Target, a DUF3347 domain-containing protein from Bacteroidota: MKTLLTFIAATLISIAASAQQNVQGMLDAYLEVKDDLVKSDSRQTALHAKEFLEILGSEKSFAEKEAMLGSVRKIAQTNDIEKQRTAFAELSVMMWTLVKNAGKISYDVYYQYCPMKKAYWLSREASIKNPYYGSSMLTCGKVSDKKMK

Starting antibody Fv: VH: DVQLQESGPSLVKPSQTLSLTCSVTGDSITRDSWSWIRKFPGNRLEYMGYVLSDGFTYYNPSLKSRISITRDTSKNQYYLDLNSVTTEDTATYYCANNQGGYWGQGTLVTVSA VL: DIVLTQSPATLSVTPGNSVSLSCRASQSVDDYLHWYQQKSHESPRLLIKYADTLESGIPSRFRGRGRGTRFRLSINSVETEDFGMYFCQQLMTQPRTFGGGTKLEIK

Predicted complex (target, then binder):
Amino acid sequence: MKTLLTFIAATLISIAASAQQNVQGMLDAYLEVKDDLVKSDSRQTALHAKEFLEILGSEKSFAEKEAMLGSVRKIAQTNDIEKQRTAFAELSVMMWTLVKNAGKISYDVYYQYCPMKKAYWLSREASIKNPYYGSSMLTCGKVSDKKMK
Amino acid sequence: DVQLQESGPSLVKPSQTLSLTCSVTGDSITRDSWSWIRKFPGNRLEYMGYVLSDGFTYYNPSLKSRISITRDTSKNQYYLDLNSVTTEDTATYYCANNQGGYWGQGTLVTVSA
Amino acid sequence: DIVLTQSPATLSVTPGNSVSLSCRASQSVDDYLHWYQQKSHESPRLLIKYADTLESGIPSRFRGRGRGTRFRLSINSVETEDFGMYFCQQLMTQPRTFGGGTKLEIK
């Protein structure tokens, strides 16, 4: 009787942790790609996008999955930073949909907007570090929405 | 391999416009952002401005009324025009990509009567 | 404008010894600081990106560190080809600015 109850409790904890980490894991991978684009590092962007493809491909089906795979694949398959940034803009809108509709996440998330690119991104910081221009217009943008921890 | 080469006059008279060309080989200029930097006598470097891959420009405020940076994607070239030069504009002029990994060899421009 | 102050202005070293060059910013630039080398009659050569990332093709004896307002470039076991000028550059706040340089010369 005690052993069966222990297995049930461990199983429930494992399932809940896996569900939270799946959304959290995708967001963590997204933010690594974002940070590479802020540094204008197209090679690291492609490498981190390949890692994101593995994380995303292992996820159970959800509405945005195939569209997100398409965008992340575009980022992973090139070293052309402008092509990476165009696909990243598409990815960012879908990533916000996931994060906004998720349960608990482990940090604050800011949905940010660049008027010059007319595109969004997510950040852990309210301060602006623009992934579409990097250091050429690093602080160009504003917070448009947020999800608190 | 990406290579940059500056070209233009080595001597310009005061009050005239300094015009330089940067020729880029080994990649399309539409894939990167491109800058002009100058080095004064005495080893002081100044970042003059740049043109982004989407055509947007930034100019150092110290030069804003005098500087223009343009490009011709069909020739794979970008340009510096600096108006109303004085002897204080005597410097070695470099073209480079914005990340700093590629530089031209530099061209000395002397402004004197 | 962000002022970058490099020290010392000149550093004399015997090949084989190690050195450390300083760059201080007048306000925080996070890790948005590059290091360049410029030898006589050559163009600047990018050594270190974003405070601590070695540029491809640069020898591992070069190491950058720092964040905020204080940055250092270290050269472990200086070689004869390392003599020349070293500049830091910030690229966080427009306009981008350079330090005044440190001349590394043979002792």

The target site comprised helical residues Val38, Lys39, Ile81 and Glu82, and loop residues Ser40, Asp80, Met116, Lys117, Lys129, Tyr133 and Ser135 through Thr139. Numbering is sequential along each chain. All structures and effects on binding came from computation, not experiment. Each variant was made from the baseline, the best design up to that point.

Light-chain Arg96→Met replaced a hydrogen-bond partner of target Ser135. With this substitution, predicted association improved, and the variant became the baseline. Met96 packed against Ser135, and the backbone of light-chain Leu91 gained a hydrogen bond to that serine. Heavy-chain Leu52 took over contact with target Met137 from heavy-chain Phe56, while light-chain Tyr32 left target Lys39. A neutral, flexible side chain may have let the Ser135 loop settle better than a bulky cation did.

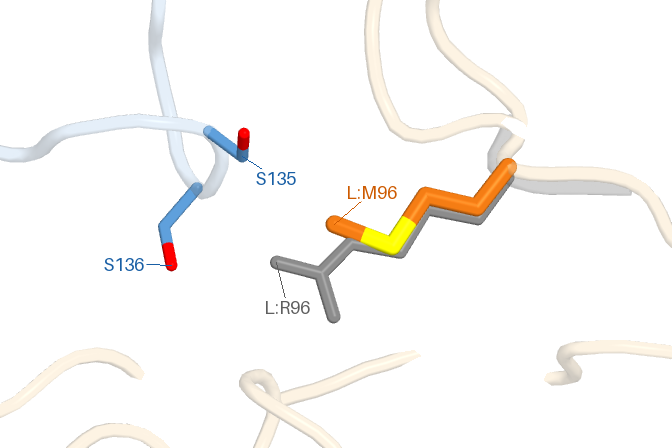
Light-chain Arg96→Met near target Ser135 and Ser136, with the old side chain gray, the new one orange and target residues blue. Only one of the repeated predictions is pictured each time, with dashes for its possible hydrogen bonds; the discussion ignores those that don't recur across predictions.

Heavy-chain Arg31→Leu + Asp54→Gly + Phe56→Trp + light-chain Asp30→Tyr altered, respectively, a salt bridge to target Asp80, a hydrogen bond to Tyr133, packing on Met116 and a salt bridge to Lys129. Relative to the baseline, this was predicted to be a far poorer binder. No reliable binding arrangement emerged. Removing three charged contact residues together was a plausible cause.

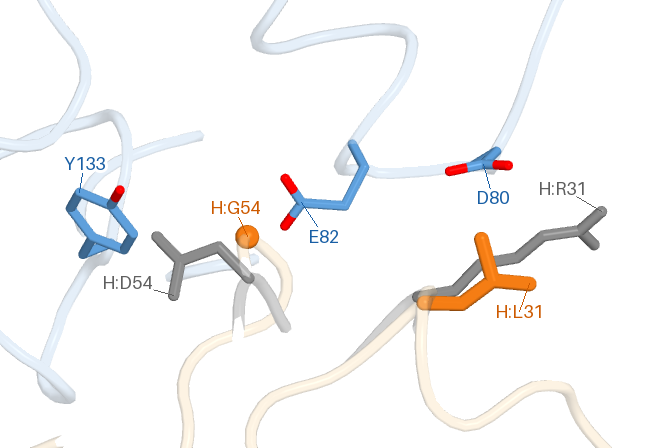
Heavy-chain Arg31→Leu + Asp54→Gly with target Asp80, Glu82 and Tyr133.

Heavy-chain Tyr50→Phe + Asp54→Glu changed hydrogen-bond partners of the target's Ser136 backbone and Tyr133. In the same variant, light-chain Asp31→Asn + Tyr32→Leu changed a salt bridge to target Lys39 and packing on Lys129 and Leu138. It was much weaker than the baseline in the prediction. Its placement on the target was uncertain, so contacts could not identify the cause.

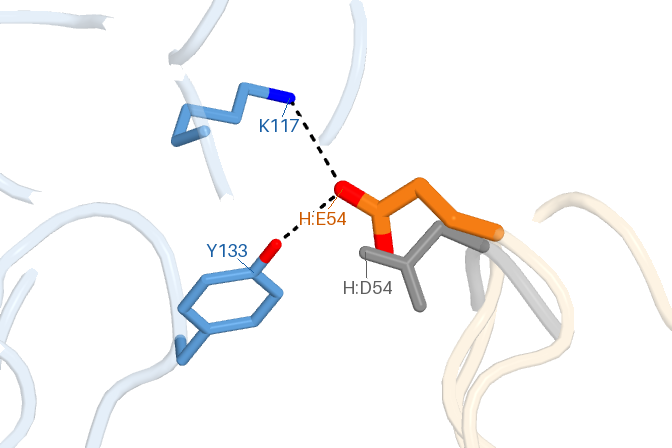
Heavy-chain Asp54→Glu beside target Lys117 and Tyr133.

Heavy-chain Leu52→Met + light-chain Met96→Thr replaced residues that lay against target Tyr133 and Met137, and against Ser135, respectively. In silico, the pair lowered affinity. Met52 kept its partners and added target Ser136, but Thr96 made no lasting contact, and the light-chain Leu91 hydrogen bond disappeared. Threonine was probably too short, although neither substitution was tested alone.

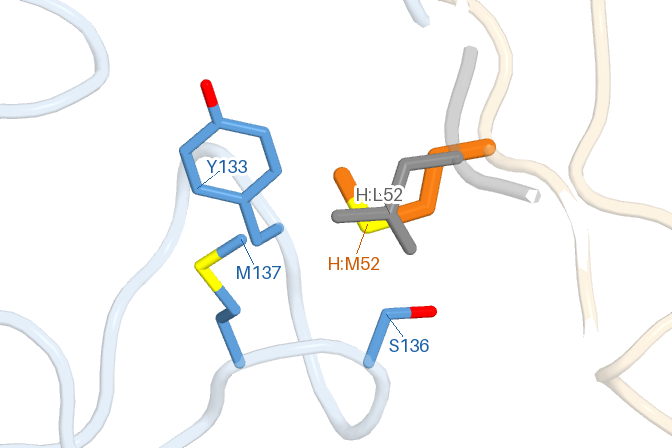
Heavy-chain Leu52→Met with target Tyr133, Ser136 and Met137.

Heavy-chain Phe56→His + light-chain Tyr50→Phe changed one ring resting on target Met116 and another that packed on Lys39 and hydrogen-bonded to its backbone. This variant was predicted to bind more tightly and became the baseline. Both new rings kept the packing, and the tyrosine's hydrogen bond was gone. That bond appeared dispensable, but the contacts did not explain the gain.

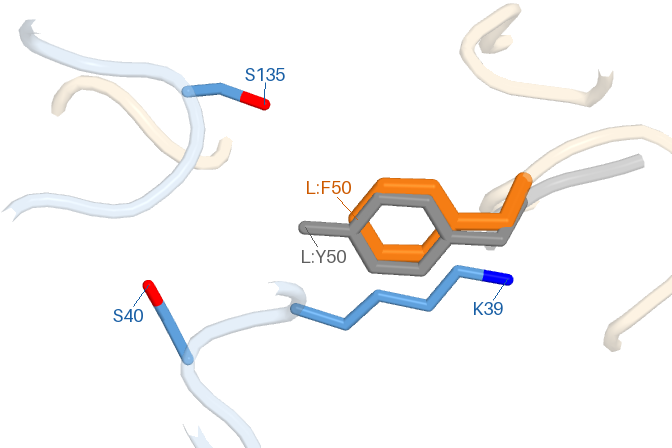
Light-chain Tyr50→Phe near target Lys39, Ser40 and Ser135.

Light-chain Tyr32→Met + Met96→Arg replaced a ring by then touching target Lys39, Lys129 and Leu138, along with the methionine on Ser135. With these substitutions, modelled association deteriorated sharply. The complex could not be placed with confidence. Arginine undid an earlier gain, and methionine at 32 may have lacked the broad face needed to span several target residues.

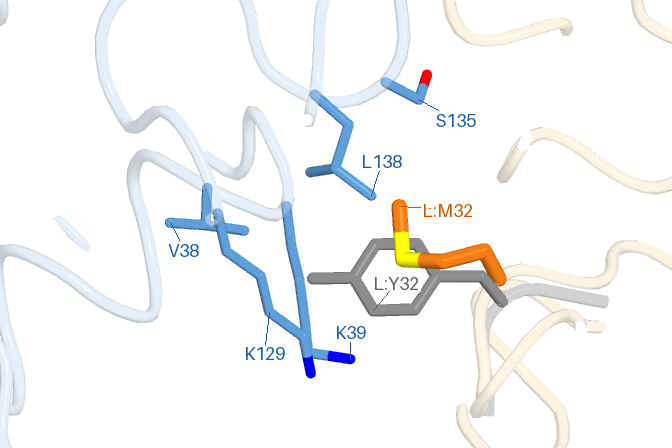
Light-chain Tyr32→Met among target Val38, Lys39, Lys129, Ser135 and Leu138.

Light-chain Phe50→Lys exchanged the ring lying on target Lys39. Compared with the baseline, it gave a poorer predicted binder. Lys50 only grazed Lys39, and the light-chain Asp31 salt bridge, the light-chain Leu91 hydrogen bond and heavy-chain Gln99 packing on target Ser40 were lost. New contacts with target Lys117 and Met137 did not compensate. A ring can cover a lysine's hydrocarbon stem, whereas a second lysine probably repelled it.

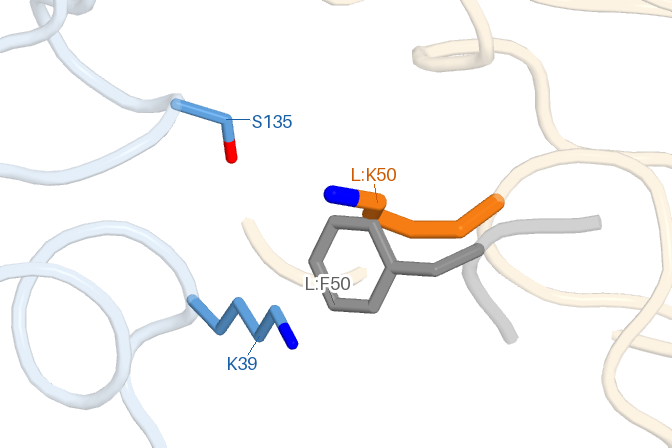
Light-chain Phe50→Lys with target Lys39 and Ser135.

Heavy-chain Ser53→Lys + Asn98→Leu replaced hydrogen-bond partners of target Glu82 and Ser136. Built from the baseline, this variant was by far the weaker predicted binder. Lys53 formed a salt bridge with Glu82 and a hydrogen bond to the target's Tyr132 backbone, but approached the like charge of target Arg85. Leu98 had no stable contact, and heavy-chain Asp54 stopped packing on target Tyr133. Crowding, repulsion or the loss at Ser136 may have outweighed the new bonds.

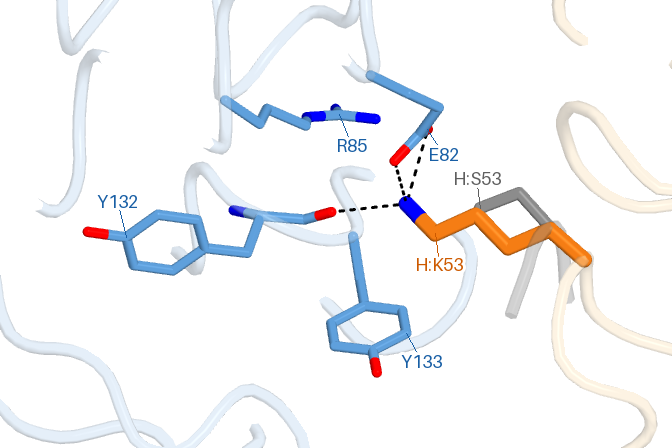
Heavy-chain Ser53→Lys with target Glu82, Arg85, Tyr132 and Tyr133.

Heavy-chain Thr57→Ile + Gln99→Met changed a residue with no regular target contact and one packed against target Ser40. In silico, affinity was essentially unaltered, and the baseline stayed. Ile57 remained out of contact and Met99 still met Ser40, suggesting that a similar length sufficed at 99.

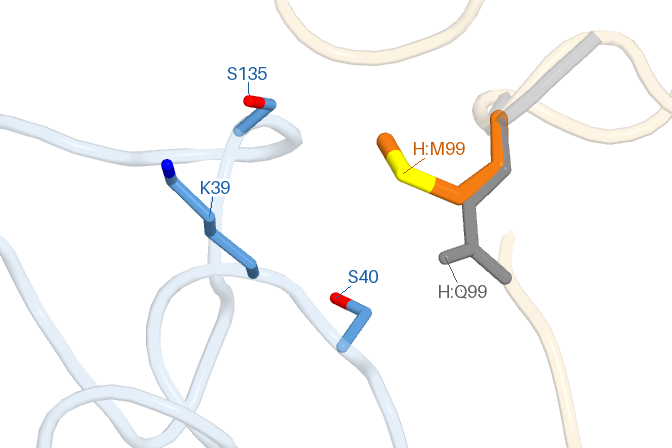
Heavy-chain Gln99→Met near target Lys39, Ser40 and Ser135.

Heavy-chain Arg31→Lys swapped the residue that packed and formed a salt bridge with target Asp80. It was predicted to bind much like the baseline and was not carried forward. Lysine preserved both interactions, so either long cation seemed to serve.

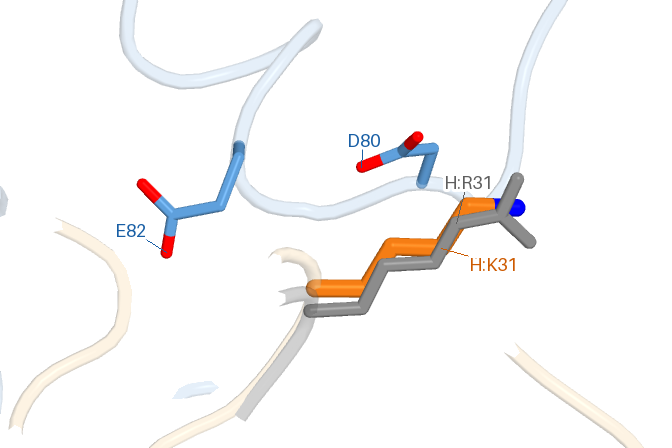
Heavy-chain Arg31→Lys with target Asp80 and Glu82.

Light-chain Leu91→Tyr replaced a residue that held target Ser135 through packing and a backbone hydrogen bond. With tyrosine, computed association deteriorated. The ring still touched Ser135, but the hydrogen bond and light-chain Met96 packing were lost. Its bulk probably displaced the serine from both.

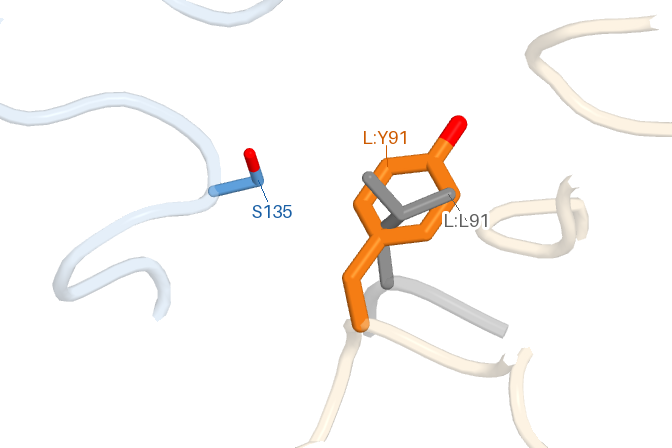
Light-chain Leu91→Tyr beside target Ser135.

Heavy-chain Thr30→Trp + Tyr50→Arg + Ser53→Asp + light-chain Phe50→Ala changed, respectively, a glancing contact with target Glu82, hydrogen bonds to Ser136 and Glu82, and packing on Lys39. Against the baseline, the result was a far poorer predicted binder. No dependable pose was found. Placing an acid beside Glu82 and uncovering Lys39 were both plausible, though unseparated, causes.

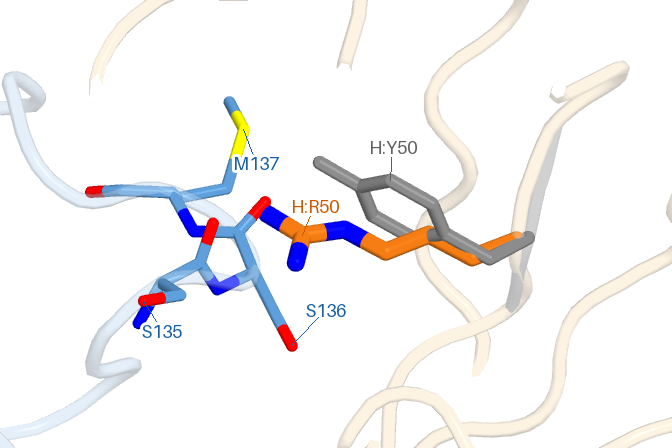
Heavy-chain Tyr50→Arg, overlaid on the earlier design's pose, with target Ser135, Ser136 and Met137.

Heavy-chain Asp32→Gly + Tyr50→Asn + Thr57→Ile + light-chain Tyr32→Phe came together in one variant. Asp32 and Thr57 had lacked steady target contacts, Tyr50 had bonded to the target's Ser136 backbone, and Tyr32 had touched target Lys39, Lys129 and Leu138. This variant was the stronger predicted binder and became the baseline.

The Gly32 backbone hydrogen-bonded to target Glu82, and Phe32 added target Val38 to its partners. Asn50 only brushed Ser136, and Ile57 made no contact. Elsewhere in the heavy chain, Arg31 reached target Glu82, Tyr58 met target Met137, and Asn98 traded its Ser136 hydrogen bond for packing. Removing an acid may have allowed a closer approach to Glu82, and phenylalanine may have suited the nonpolar patch, but no substitution could be credited alone.

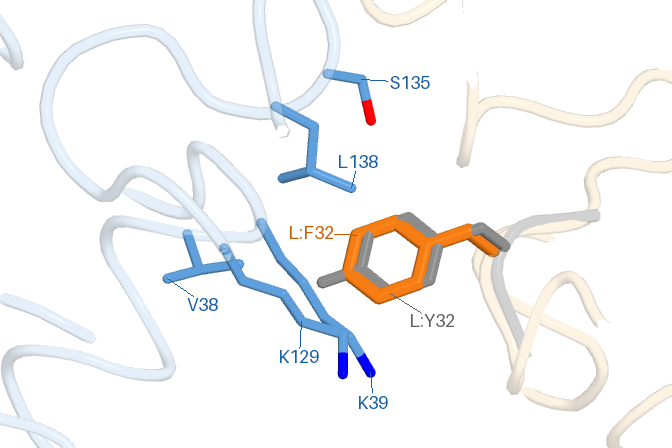
Light-chain Tyr32→Phe among target Val38, Lys39, Lys129, Ser135 and Leu138.

Heavy-chain Arg31→Tyr + Asp54→Leu + Tyr58→Gly + light-chain Asp30→Glu altered the partners of target Asp80 and Glu82, Tyr133, Met137 and Lys129, respectively. In silico, affinity fell steeply. Glu30 kept its salt bridge and heavy-chain Asn98 regained its hydrogen bond. However, Tyr31 retained only Glu82 packing, Leu54 made only marginal contacts, and Gly58 lost Met137. These heavy-chain losses probably accounted for the drop.

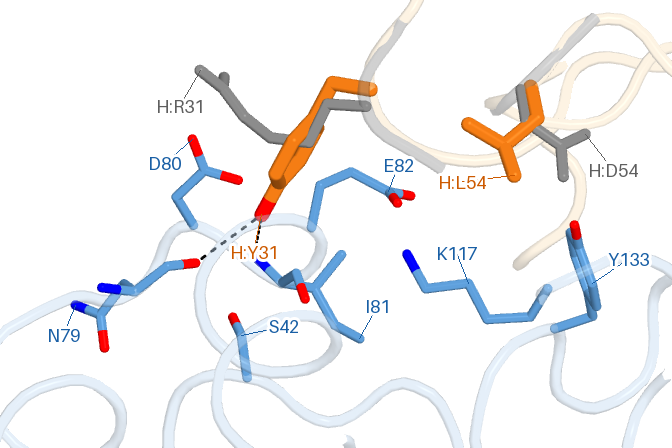
Heavy-chain Arg31→Tyr + Asp54→Leu with target residues including Asp80, Glu82, Lys117 and Tyr133.

Heavy-chain Asn98→Gln + light-chain Asp30→Thr + Phe32→Tyr + Leu91→Tyr changed, respectively, packing on target Ser136, the Lys129 salt bridge, the ring over Val38, Lys39, Lys129 and Leu138, and the hold on Ser135. The variant was predicted to bind far more loosely. Gln98 gained a hydrogen bond to Ser135, but Thr30 scarcely reached Lys129, and Tyr32 touched only Ser135 and Leu138. Tyr91 again came with loss of the backbone bond and light-chain Met96 packing, so crowding and the missing salt bridge likely both contributed.

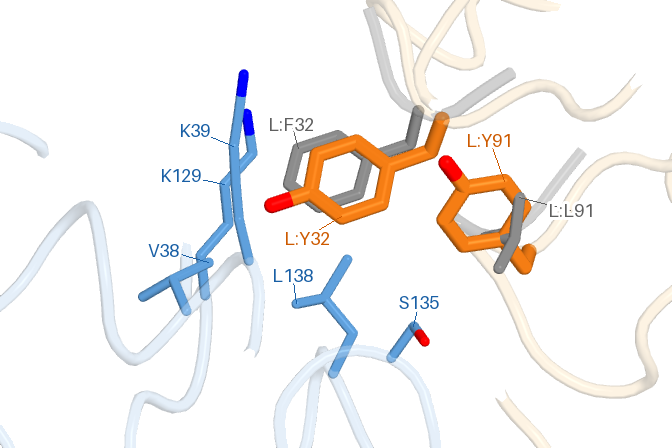
Light-chain Phe32→Tyr + Leu91→Tyr with target Val38, Lys39, Lys129, Ser135 and Leu138.

The best design carried heavy-chain Asp32→Gly + Tyr50→Asn + Phe56→His + Thr57→Ile and light-chain Tyr32→Phe + Tyr50→Phe + Arg96→Met. It had a confidently modelled interface and was predicted to bind far better than the start.

Its sequence: VH: DVQLQESGPSLVKPSQTLSLTCSVTGDSITRGSWSWIRKFPGNRLEYMGNVLSDGHIYYNPSLKSRISITRDTSKNQYYLDLNSVTTEDTATYYCANNQGGYWGQGTLVTVSA VL: DIVLTQSPATLSVTPGNSVSLSCRASQSVDDFLHWYQQKSHESPRLLIKFADTLESGIPSRFRGRGRGTRFRLSINSVETEDFGMYFCQQLMTQPMTFGGGTKLEIK

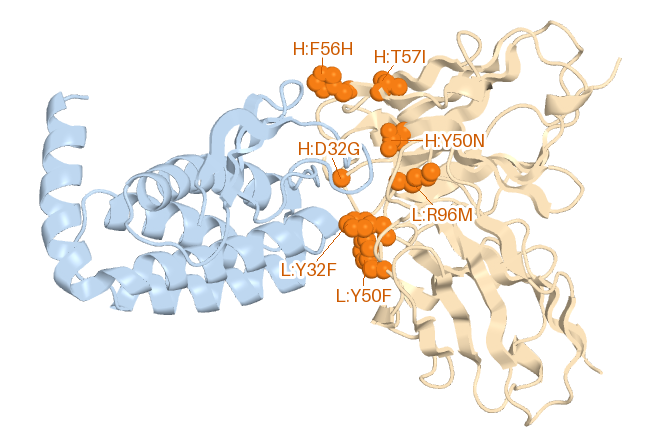
The final complex, with the target pale blue, the binder pale orange and side chains differing from the start as orange spheres.

The predictions favored neutral, moderately sized side chains around target Ser135, namely light-chain Leu91 and Met96, and disfavored tyrosine at 91 or arginine at 96. Around target Lys39 and Lys129, they favored rings at light-chain 32 and 50 supported by acids at light-chain 30 and 31, with no cation at 50.

On the heavy chain, the favored design offered target Asp80 a cation at 31, either arginine or lysine, and met Glu82 with small residues at 32 and 53. Asp54 bonded to target Tyr133, while Leu52, His56 and Tyr58 covered Tyr133, Met116 and Met137, and Asn98 and Gln99 met Ser136 and Ser40. Most of these preferences rested on combined substitutions and were therefore tentative. Overall, the predictions favored keeping the charge pairs and avoiding bulk that disturbed neighboring contacts.